The target is a DUF2384 domain-containing protein from Parashewanella spongiae.

Target sequence: MNLPEANNNESIVGFKAAIKLLSSWDCEEKQIKNILNLDELSFKKFKMSPENALLNNEQLLRVSYLLNIHSALRTVFENPDNVVGFMSMKNNNEFFNGHAPIEILETGKLEDFKNVVDQIDRLILV

Starting antibody Fv, numbered sequentially along each chain: VH: QVQLVQSGAEVKKPGASVKVSCKASGYTSNSRLAVWVRQAPGQGLEWMGDLILKNGKTFYSENFKGRVTMTRDTSTSTVYMELSSLRSEDTAVYYCARTEIKNNGFPHWGQGTLVTVSS VL: DIQMTQSPSSLSASVGDRVTITCQASQDLDIDVSWYQQKPGKAPKLLIYYALFLEDGVPSRFSGSGSGQDYTLTISSLQPEDFATYYCLQTYSRPRTFGQGTKLEIK

Here is the predicted structure of the unmutated complex.
């Protein structure tokens, strides 16, 4: 079954936004590819020439989740260093079980993206 | 698909309170925030506040500080917005909306509830 | 508070025209912007989220673009059903703020 493809503008801006965000979370290229579900050839092509980026709807959904994770972090943390650092730090919370949140996303399962947003929302006390 | 149905129009006197309900039906497992937005006659849209559906935590616009309360009843899939100390400037259509967990857009809206505040 | 300055406030256009509506934010929003269509007496309808992603069921003549502080909604070939008021919304931070709206009328 072929997934509908996004228009060119969505892919270009979405790819650039995701790379900026994942880089700020200290993701390695291997992790970025797994999180965005990109093969090595596509990743290299898009990184060298972002104006040629073409993401399918599932990949754009992953970008949307990443942006929403960042939005949730901005609600929880006033300090920008914590907004950036949370995703790469080992976390002993029961859900994360000693893993950094980025490692959970690296599995590539869409349900894990949802669960990470839910866990960040639970950090909002009061 | 999520459907949001709001309680009916209300006419209130200044100083009174109004409580508007918003009942969700359909597939709601992806819903994240319940949102309240109002629109005075001939005017634009104004965010009043939102509530995280999973834990009930609320965030309110400072424009309504102390006058707005948002609550939920998870057993009935209903959220409520109560606005107290009503003034004529509070005459508006009040909308509930919902976000989904994937983004901050508001894809689901109630039909709106007209609240008229007059002496 | 983040201000969203929407322009134009109103415009008249003919069926088939290309229409562009802009929003300028008072700070970077990291594309956390959505666009809504509202017809008289109706609730707003989501068109675009995260500045550029088309909501399911929205016609492909609608598109969004922008980054940083400047965001644009485009209707590539205006249809009769597109006469409405359009709003941008920033959801980067609370309070959430709408633009003041753009009323689109048919010529």
């Amino acid at each position: 079954m072929n997934l509908p493809e996004a228009n060119n503008n969505e892919s270009i801006v979405g790819f650039k936004a995701a790379i900026k965000l994942l880089s700020s979370w200290d993701c390695e290229e291997k992790q970025i590819k797994n999180i965005l579900n990109l093969d090595e050839l596509s990743f290299k092509k898009f990184k060298m020439s972002p104006e040629n980026a073409l993401l399918n709807n599932e990949q754009l959904l992953r970008v949307s989740y990443l942006l929403n994770i960042h939005s949730a972090l901005r609600t929880v943390f006033e300090n920008p260093d914590n907004v950036v650092g949370f995703m790469s730090m080992k976390n002993n919370n029961e859900f994360f079980n000693g893993h950094a949140p980025i490692e959970i996303l690296e599995t590539g399962k869409l349900e894990d993206f949802k669960n990470v947003v839910d866990q960040i929302d639970r950090l909002i006390l009061v | 698909q999520v459907q949001l149905v709001q309680s009916g129009a209300e006419v209130k006197k200044p100083g009174a309170s109004v409580k508007v309900s918003c009942k969700a039906s359909g597939y709601t497992s992806n819903s994240r925030l319940a949102v309240w937005v109002r629109q005075a006659p001939g005017q634009g849209l104004e965010w009043m506040g939102d509530l995280i559906l999973k834990n009930g935590k609320t965030f309110y616009s400072e424009n309504f500080k102390g006058r707005v309360t948002m609550t939920r009843d998870t057993s009935t899939s209903t959220v409520y917005m109560e606005l107290s100390s009503l003034r004529s400037e509070d005459t508006a259509v009040y909308y509930c909306a919902r976000t989904e967990i994937k983004n901050n857009g508001f894809p689901h809206w109630g039909q709106g509830t007209l609240v008229t505040v007059s002496s | 508070d983040i201000q969203m300055t929407q322009s134009p406030s109103s415009l008249s256009a003919s069926v088939g025209d290309r229409v562009t509506i802009t929003c300028q934010a008072s700070q970077d929003l990291d594309i956390d912007v959505s666009w809504y269509q509202q017809k008289p007496g109706k609730a707003p309808k989501l068109l675009i989220y995260y500045a550029l992603f088309l909501e399911d069921g929205v016609p492909s003549r609608f598109s969004g673009s922008g980054s940083g502080q400047d965001y644009t909604l485009t209707i590539s070939s205006l249809q009769p059903e597109d006469f409405a008021t359009y709003y941008c919304l920033q959801t980067y931070s609370r309070p959430r703020t709408f633009g003041q709206g753009t009323k689109l009328e048919i010529k």

All structures and effects on binding described here are computed predictions, not laboratory measurements.

In the variant with threonine in place of VL Tyr92, predicted recognition of the target is far poorer. In CDR-L3, the tyrosine lies against target Arg74 and hydrogen-bonds to it through its own backbone. With threonine, no reliable pose emerges, suggesting that the arginine needs a broad ring to rest on. The starting design remains the running best.

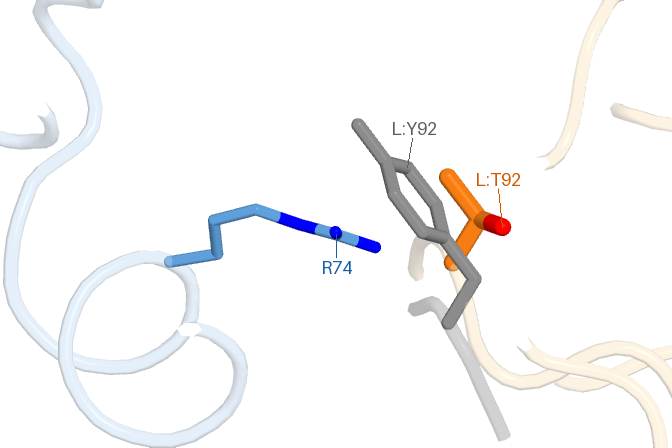
Threonine in place of VL Tyr92 near target Arg74, with the old side chain gray, the new one orange and target residues blue. Only one of the repeated predictions is pictured each time, with dashes for its possible hydrogen bonds; only those that persist from model to model count as bonds in the text.

Swapping in asparagine in place of VH Arg32 leaves an about equally good binder, by prediction. The CDR-H1 arginine forms a salt bridge with target Asp121 and leans on Val117. The asparagine only grazes target Ser71, Thr75 and Ile124, in a different pose that may make up for the lost bridge. Arg32 stays.

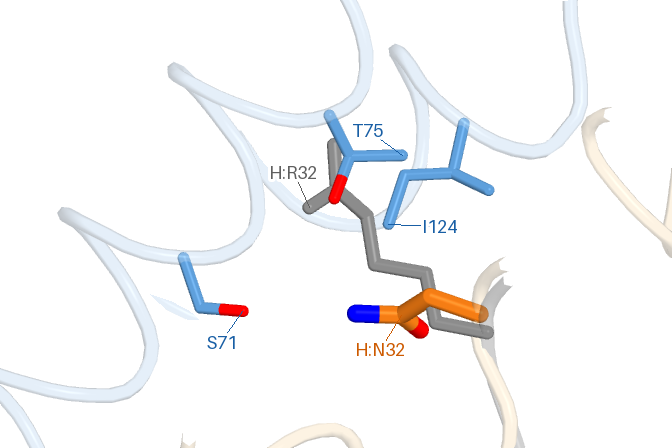
Asparagine in place of VH Arg32 with target Ser71, Thr75 and Ile124, the old binder overlaid on the new pose.

When you put in leucine in place of VH Ile52 and phenylalanine in place of VL Tyr92, predicted affinity rises. The CDR-H2 leucine sits against target Asp121 as isoleucine does, and phenylalanine preserves the contacts with target Arg74, so the tyrosine hydroxyl seems dispensable. Nearby, VH Arg32 reaches target Ala72, while VH Lys57 and Phe59 leave target Ile124. Neither edit can be credited alone, and both enter the running best.

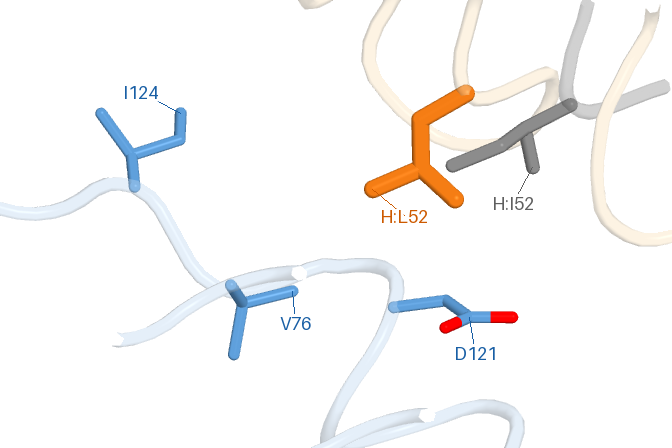
Leucine in place of VH Ile52, with target Val76, Asp121 and Ile124.

If arginine goes in place of VH Lys54, the running best is expected to remain the better binder. Either CDR-H2 residue forms a salt bridge with target Asp118 and sits close to the like charge of Arg122. The bulkier arginine may unsettle its neighbours, since VH Asn55 loses its hydrogen bond to the backbone of target Asp121 and VH Arg32 leaves target Val117.

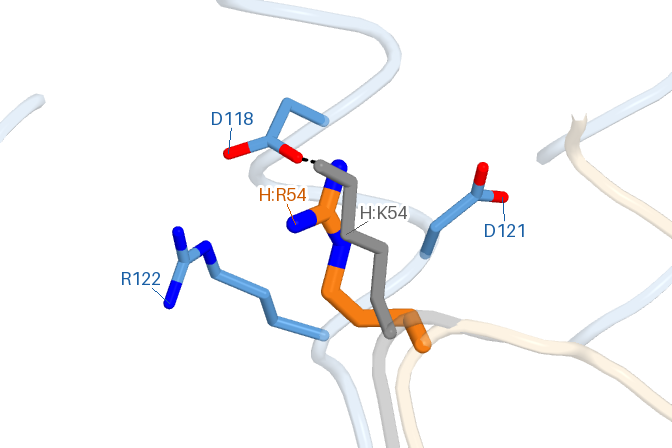
Arginine in place of VH Lys54, with target Asp118, Asp121 and Arg122.

In the variant with threonine in place of VH Leu52, modelled recognition is much poorer, and the edit is dropped. Leucine rests on target Asp121, whereas threonine yields no dependable pose. Since isoleucine also serves here, the position probably needs more hydrophobic bulk than threonine offers.

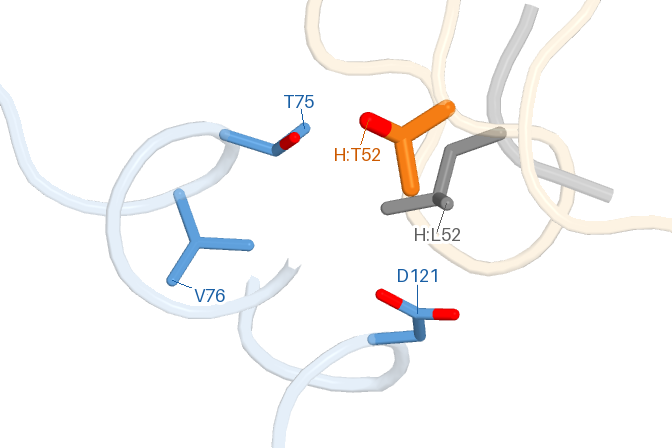
Threonine in place of VH Leu52, with target Thr75, Val76 and Asp121.

Swapping in glutamate in place of VL Tyr50 gives a weaker predicted binder. The CDR-L2 tyrosine covers target Leu67 and hydrogen-bonds to Asn68 and the backbone of both residues. Glutamate still touches Leu67 but trades those bonds for a hydrogen bond to target Ser64. A carboxylate is likely a poor partner for the nonpolar leucine, and Tyr50 is retained.

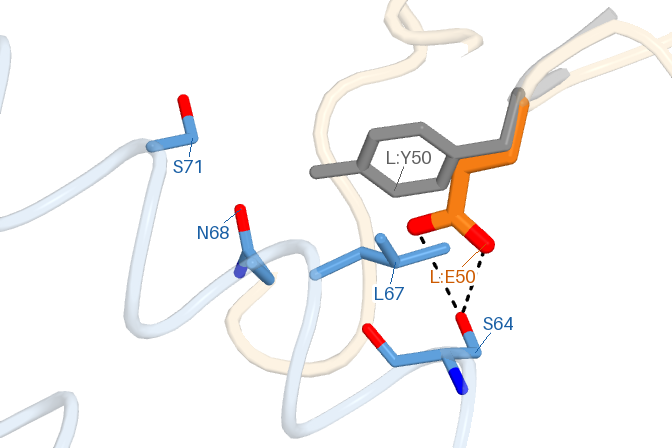
Glutamate in place of VL Tyr50, with target Ser64, Leu67, Asn68 and Ser71.

When you put in tyrosine in place of VH Phe59, computed affinity roughly holds. Either ring lies against target Thr75 from CDR-H2, and the added hydroxyl finds no partner on the target. The running best keeps phenylalanine.

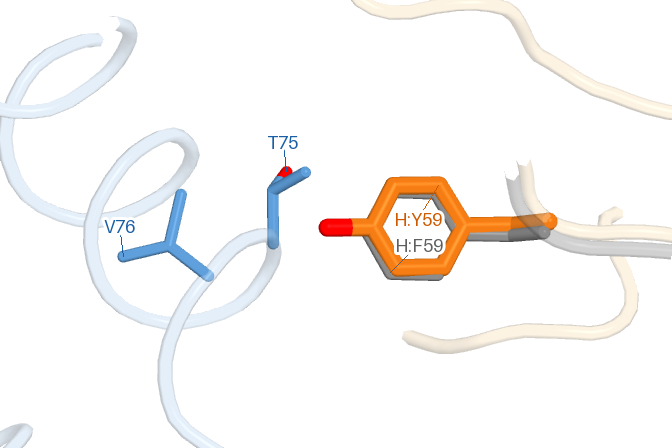
Tyrosine in place of VH Phe59, with target Thr75 and Val76.

If methionine in place of VH Asn55 and arginine in place of VL Leu52 go ahead, the running best is predicted to be by far the better binder. Asn55, in CDR-H2, hydrogen-bonds to the backbone of target Asp121 and Leu123, while VL Leu52, in CDR-L2, nestles against target Glu10 and Val13. The variant has no trustworthy pose. Losing the amide or putting a charge beside the valine could each be responsible.

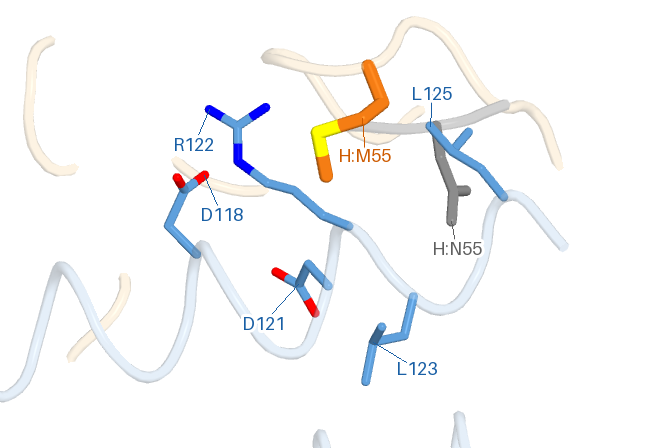
Methionine in place of VH Asn55, with target Asp118, Asp121, Arg122, Leu123 and Leu125.

In the variant with alanine in place of VH Leu33 and proline in place of VL Phe53, predicted recognition is poorer. Leu33, in CDR-H1, has no lasting contact, and alanine just brushes target Thr75. In CDR-L2, the phenylalanine touches target Glu10 and Leu60, whereas proline meets Val13. The pose shifts, breaking the salt bridge from VH Lys54 to target Asp118. Losing the aromatic ring may matter, but the edits cannot be separated, and neither is kept.

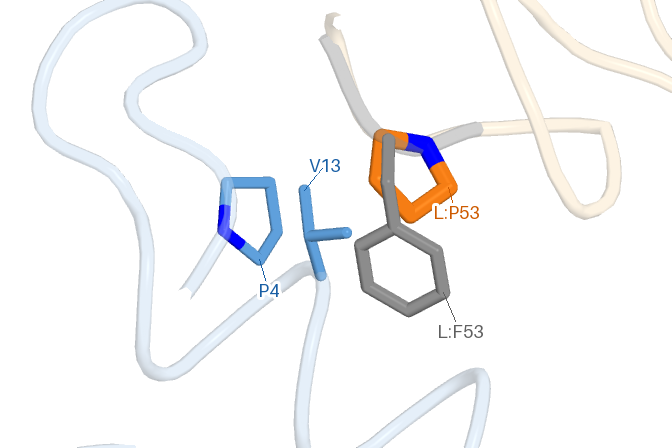
Proline in place of VL Phe53 with target Pro4 and Val13, the old binder overlaid on the new pose.

Swapping in histidine in place of VH Asn30 weakens modelled binding, so asparagine stays. Both CDR-H1 residues merely skim target Lys114, which does not explain the result. The cost may be indirect, as CDR-H3 loses the backbone hydrogen bond from VH Glu100 to target Asn68 and the contact of VH Ile101 with target Tyr65.

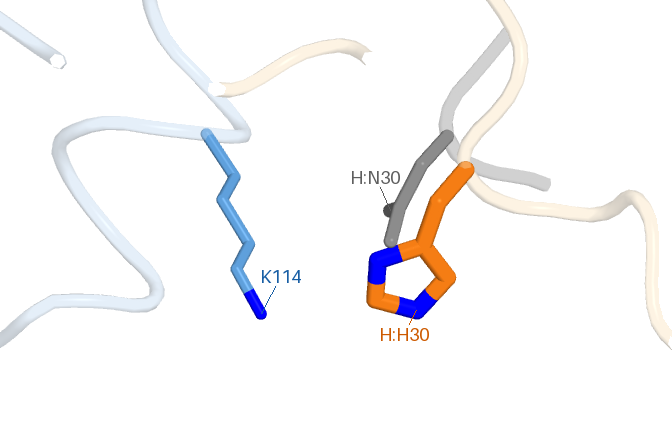
Histidine in place of VH Asn30, with target Lys114.

When you put in glycine in place of VH Arg32 and leucine in place of VH Ile101, predicted affinity falls. Glycine gives up the arginine's salt bridge with target Asp121 and its contacts with Ala72 and Val117. In CDR-H3, isoleucine touches target Tyr65 and Lys114 and makes a backbone hydrogen bond to Asn68, while leucine lands on Thr75 in a shifted pose. Because asparagine is tolerated at VH position 32, the lost bridge may not be the whole explanation. Both edits are discarded.

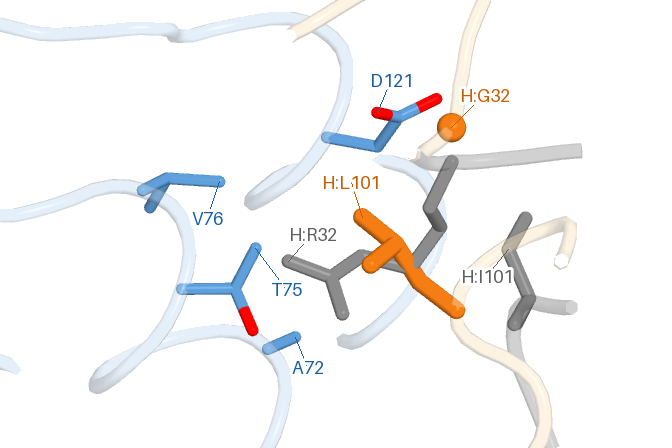
Leucine in place of VH Ile101 and glycine in place of VH Arg32 with target Ala72, Thr75, Val76 and Asp121, the old binder overlaid on the new pose.

If leucine goes in place of VL Asp30, the running best is predicted to be outperformed by a wide margin. The CDR-L1 aspartate forms a salt bridge with target Lys20, whereas leucine settles against Lys20, Leu21 and Ser24. Covering Leu21 and the lysine's hydrocarbon stem is plausibly worth more than a charge pair that competes with water. The pose also shifts: VH Arg32 gains hydrogen bonds to target Asn68 and Ser71, VH Leu33 meets target Thr75, and VH Lys54 parts from target Asp118. This variant becomes the running best.

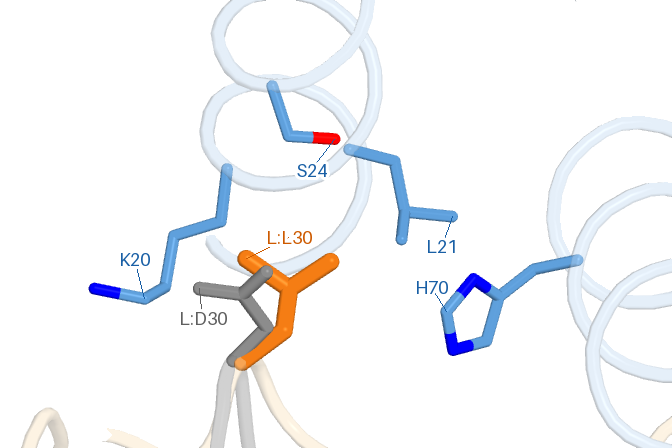
Leucine in place of VL Asp30 with target Lys20, Leu21, Ser24 and His70, the old binder overlaid on the new pose.

In the variant with tyrosine in place of VH Lys102, computed recognition is essentially intact. The CDR-H3 lysine rests on target Ser64 and the tyrosine on Asn68. One modest contact replaces another, suggesting that the charge matters little here. The edit is not carried forward.

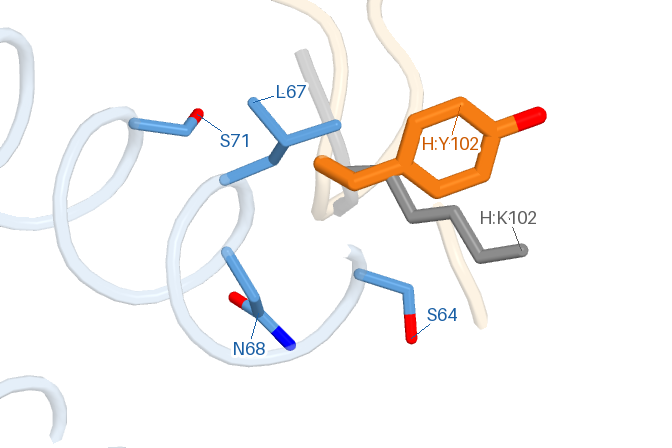
Tyrosine in place of VH Lys102, with target Ser64, Leu67, Asn68 and Ser71.

Swapping in proline in place of VL Tyr50 and glutamate in place of VL Arg94 leaves a far weaker predicted binder. Tyrosine spans target Leu67 and His70, but proline reaches only Leu67. The CDR-L3 arginine hydrogen-bonds to the backbone of target Thr75 and Phe77, while glutamate, unable to donate such bonds, scarcely reaches Thr75. The pose moves, and either edit could be the cause. Neither is adopted.

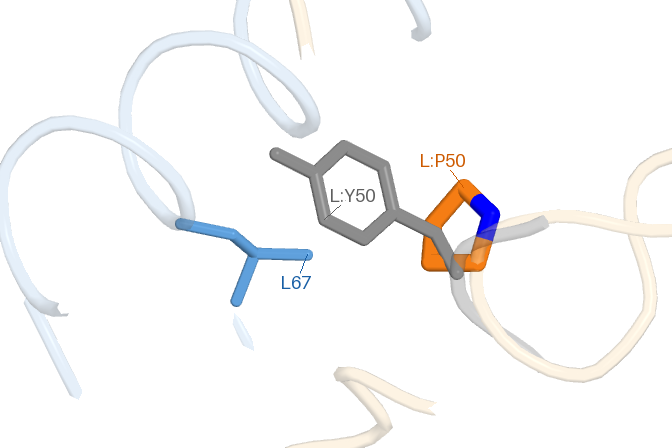
Proline in place of VL Tyr50 with target Leu67, the old binder overlaid on the new pose.

The best design overall carries VH Leu52, VL Leu30 and VL Phe92. It is predicted to bind far better than the start, with a confidently modelled interface.

Final sequence: VH: QVQLVQSGAEVKKPGASVKVSCKASGYTSNSRLAVWVRQAPGQGLEWMGDLLLKNGKTFYSENFKGRVTMTRDTSTSTVYMELSSLRSEDTAVYYCARTEIKNNGFPHWGQGTLVTVSS VL: DIQMTQSPSSLSASVGDRVTITCQASQDLLIDVSWYQQKPGKAPKLLIYYALFLEDGVPSRFSGSGSGQDYTLTISSLQPEDFATYYCLQTFSRPRTFGQGTKLEIK

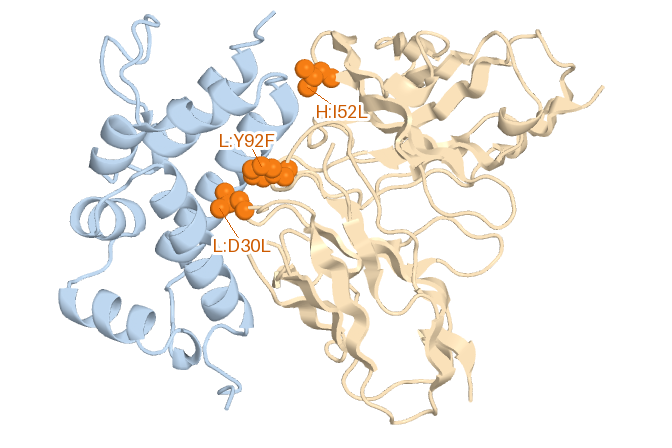
The whole final complex, with the target pale blue, the binder pale orange and side chains that differ from the start as orange spheres.

For this target, the predictions favor hydrophobic coverage of its helices. VL Leu30 and Ile31 cover target Lys20 and Leu21, and VL Leu52 and Phe53 gather around target Val13. Aromatic rings are preferred at VL 50, against target Leu67 and His70, and at VL 92, against target Arg74. VH 52 suits a sizeable aliphatic residue, which ends up on target Val76.

Polar support comes from VL Arg94, bonding to the target backbone at Thr75 and Phe77, and from VH Arg32, reaching target Asn68, Ser71 and Asp121, although asparagine does about as well there in the starting design. VH 59 and 102 both tolerate tyrosine. The predictions argue against threonine at VH 52 or VL 92, glutamate at VL 50, arginine at VH 54, histidine at VH 30, and keeping aspartate at VL 30 merely for its salt bridge. The prolines in CDR-L2 are also suspect, though they appear only alongside other edits.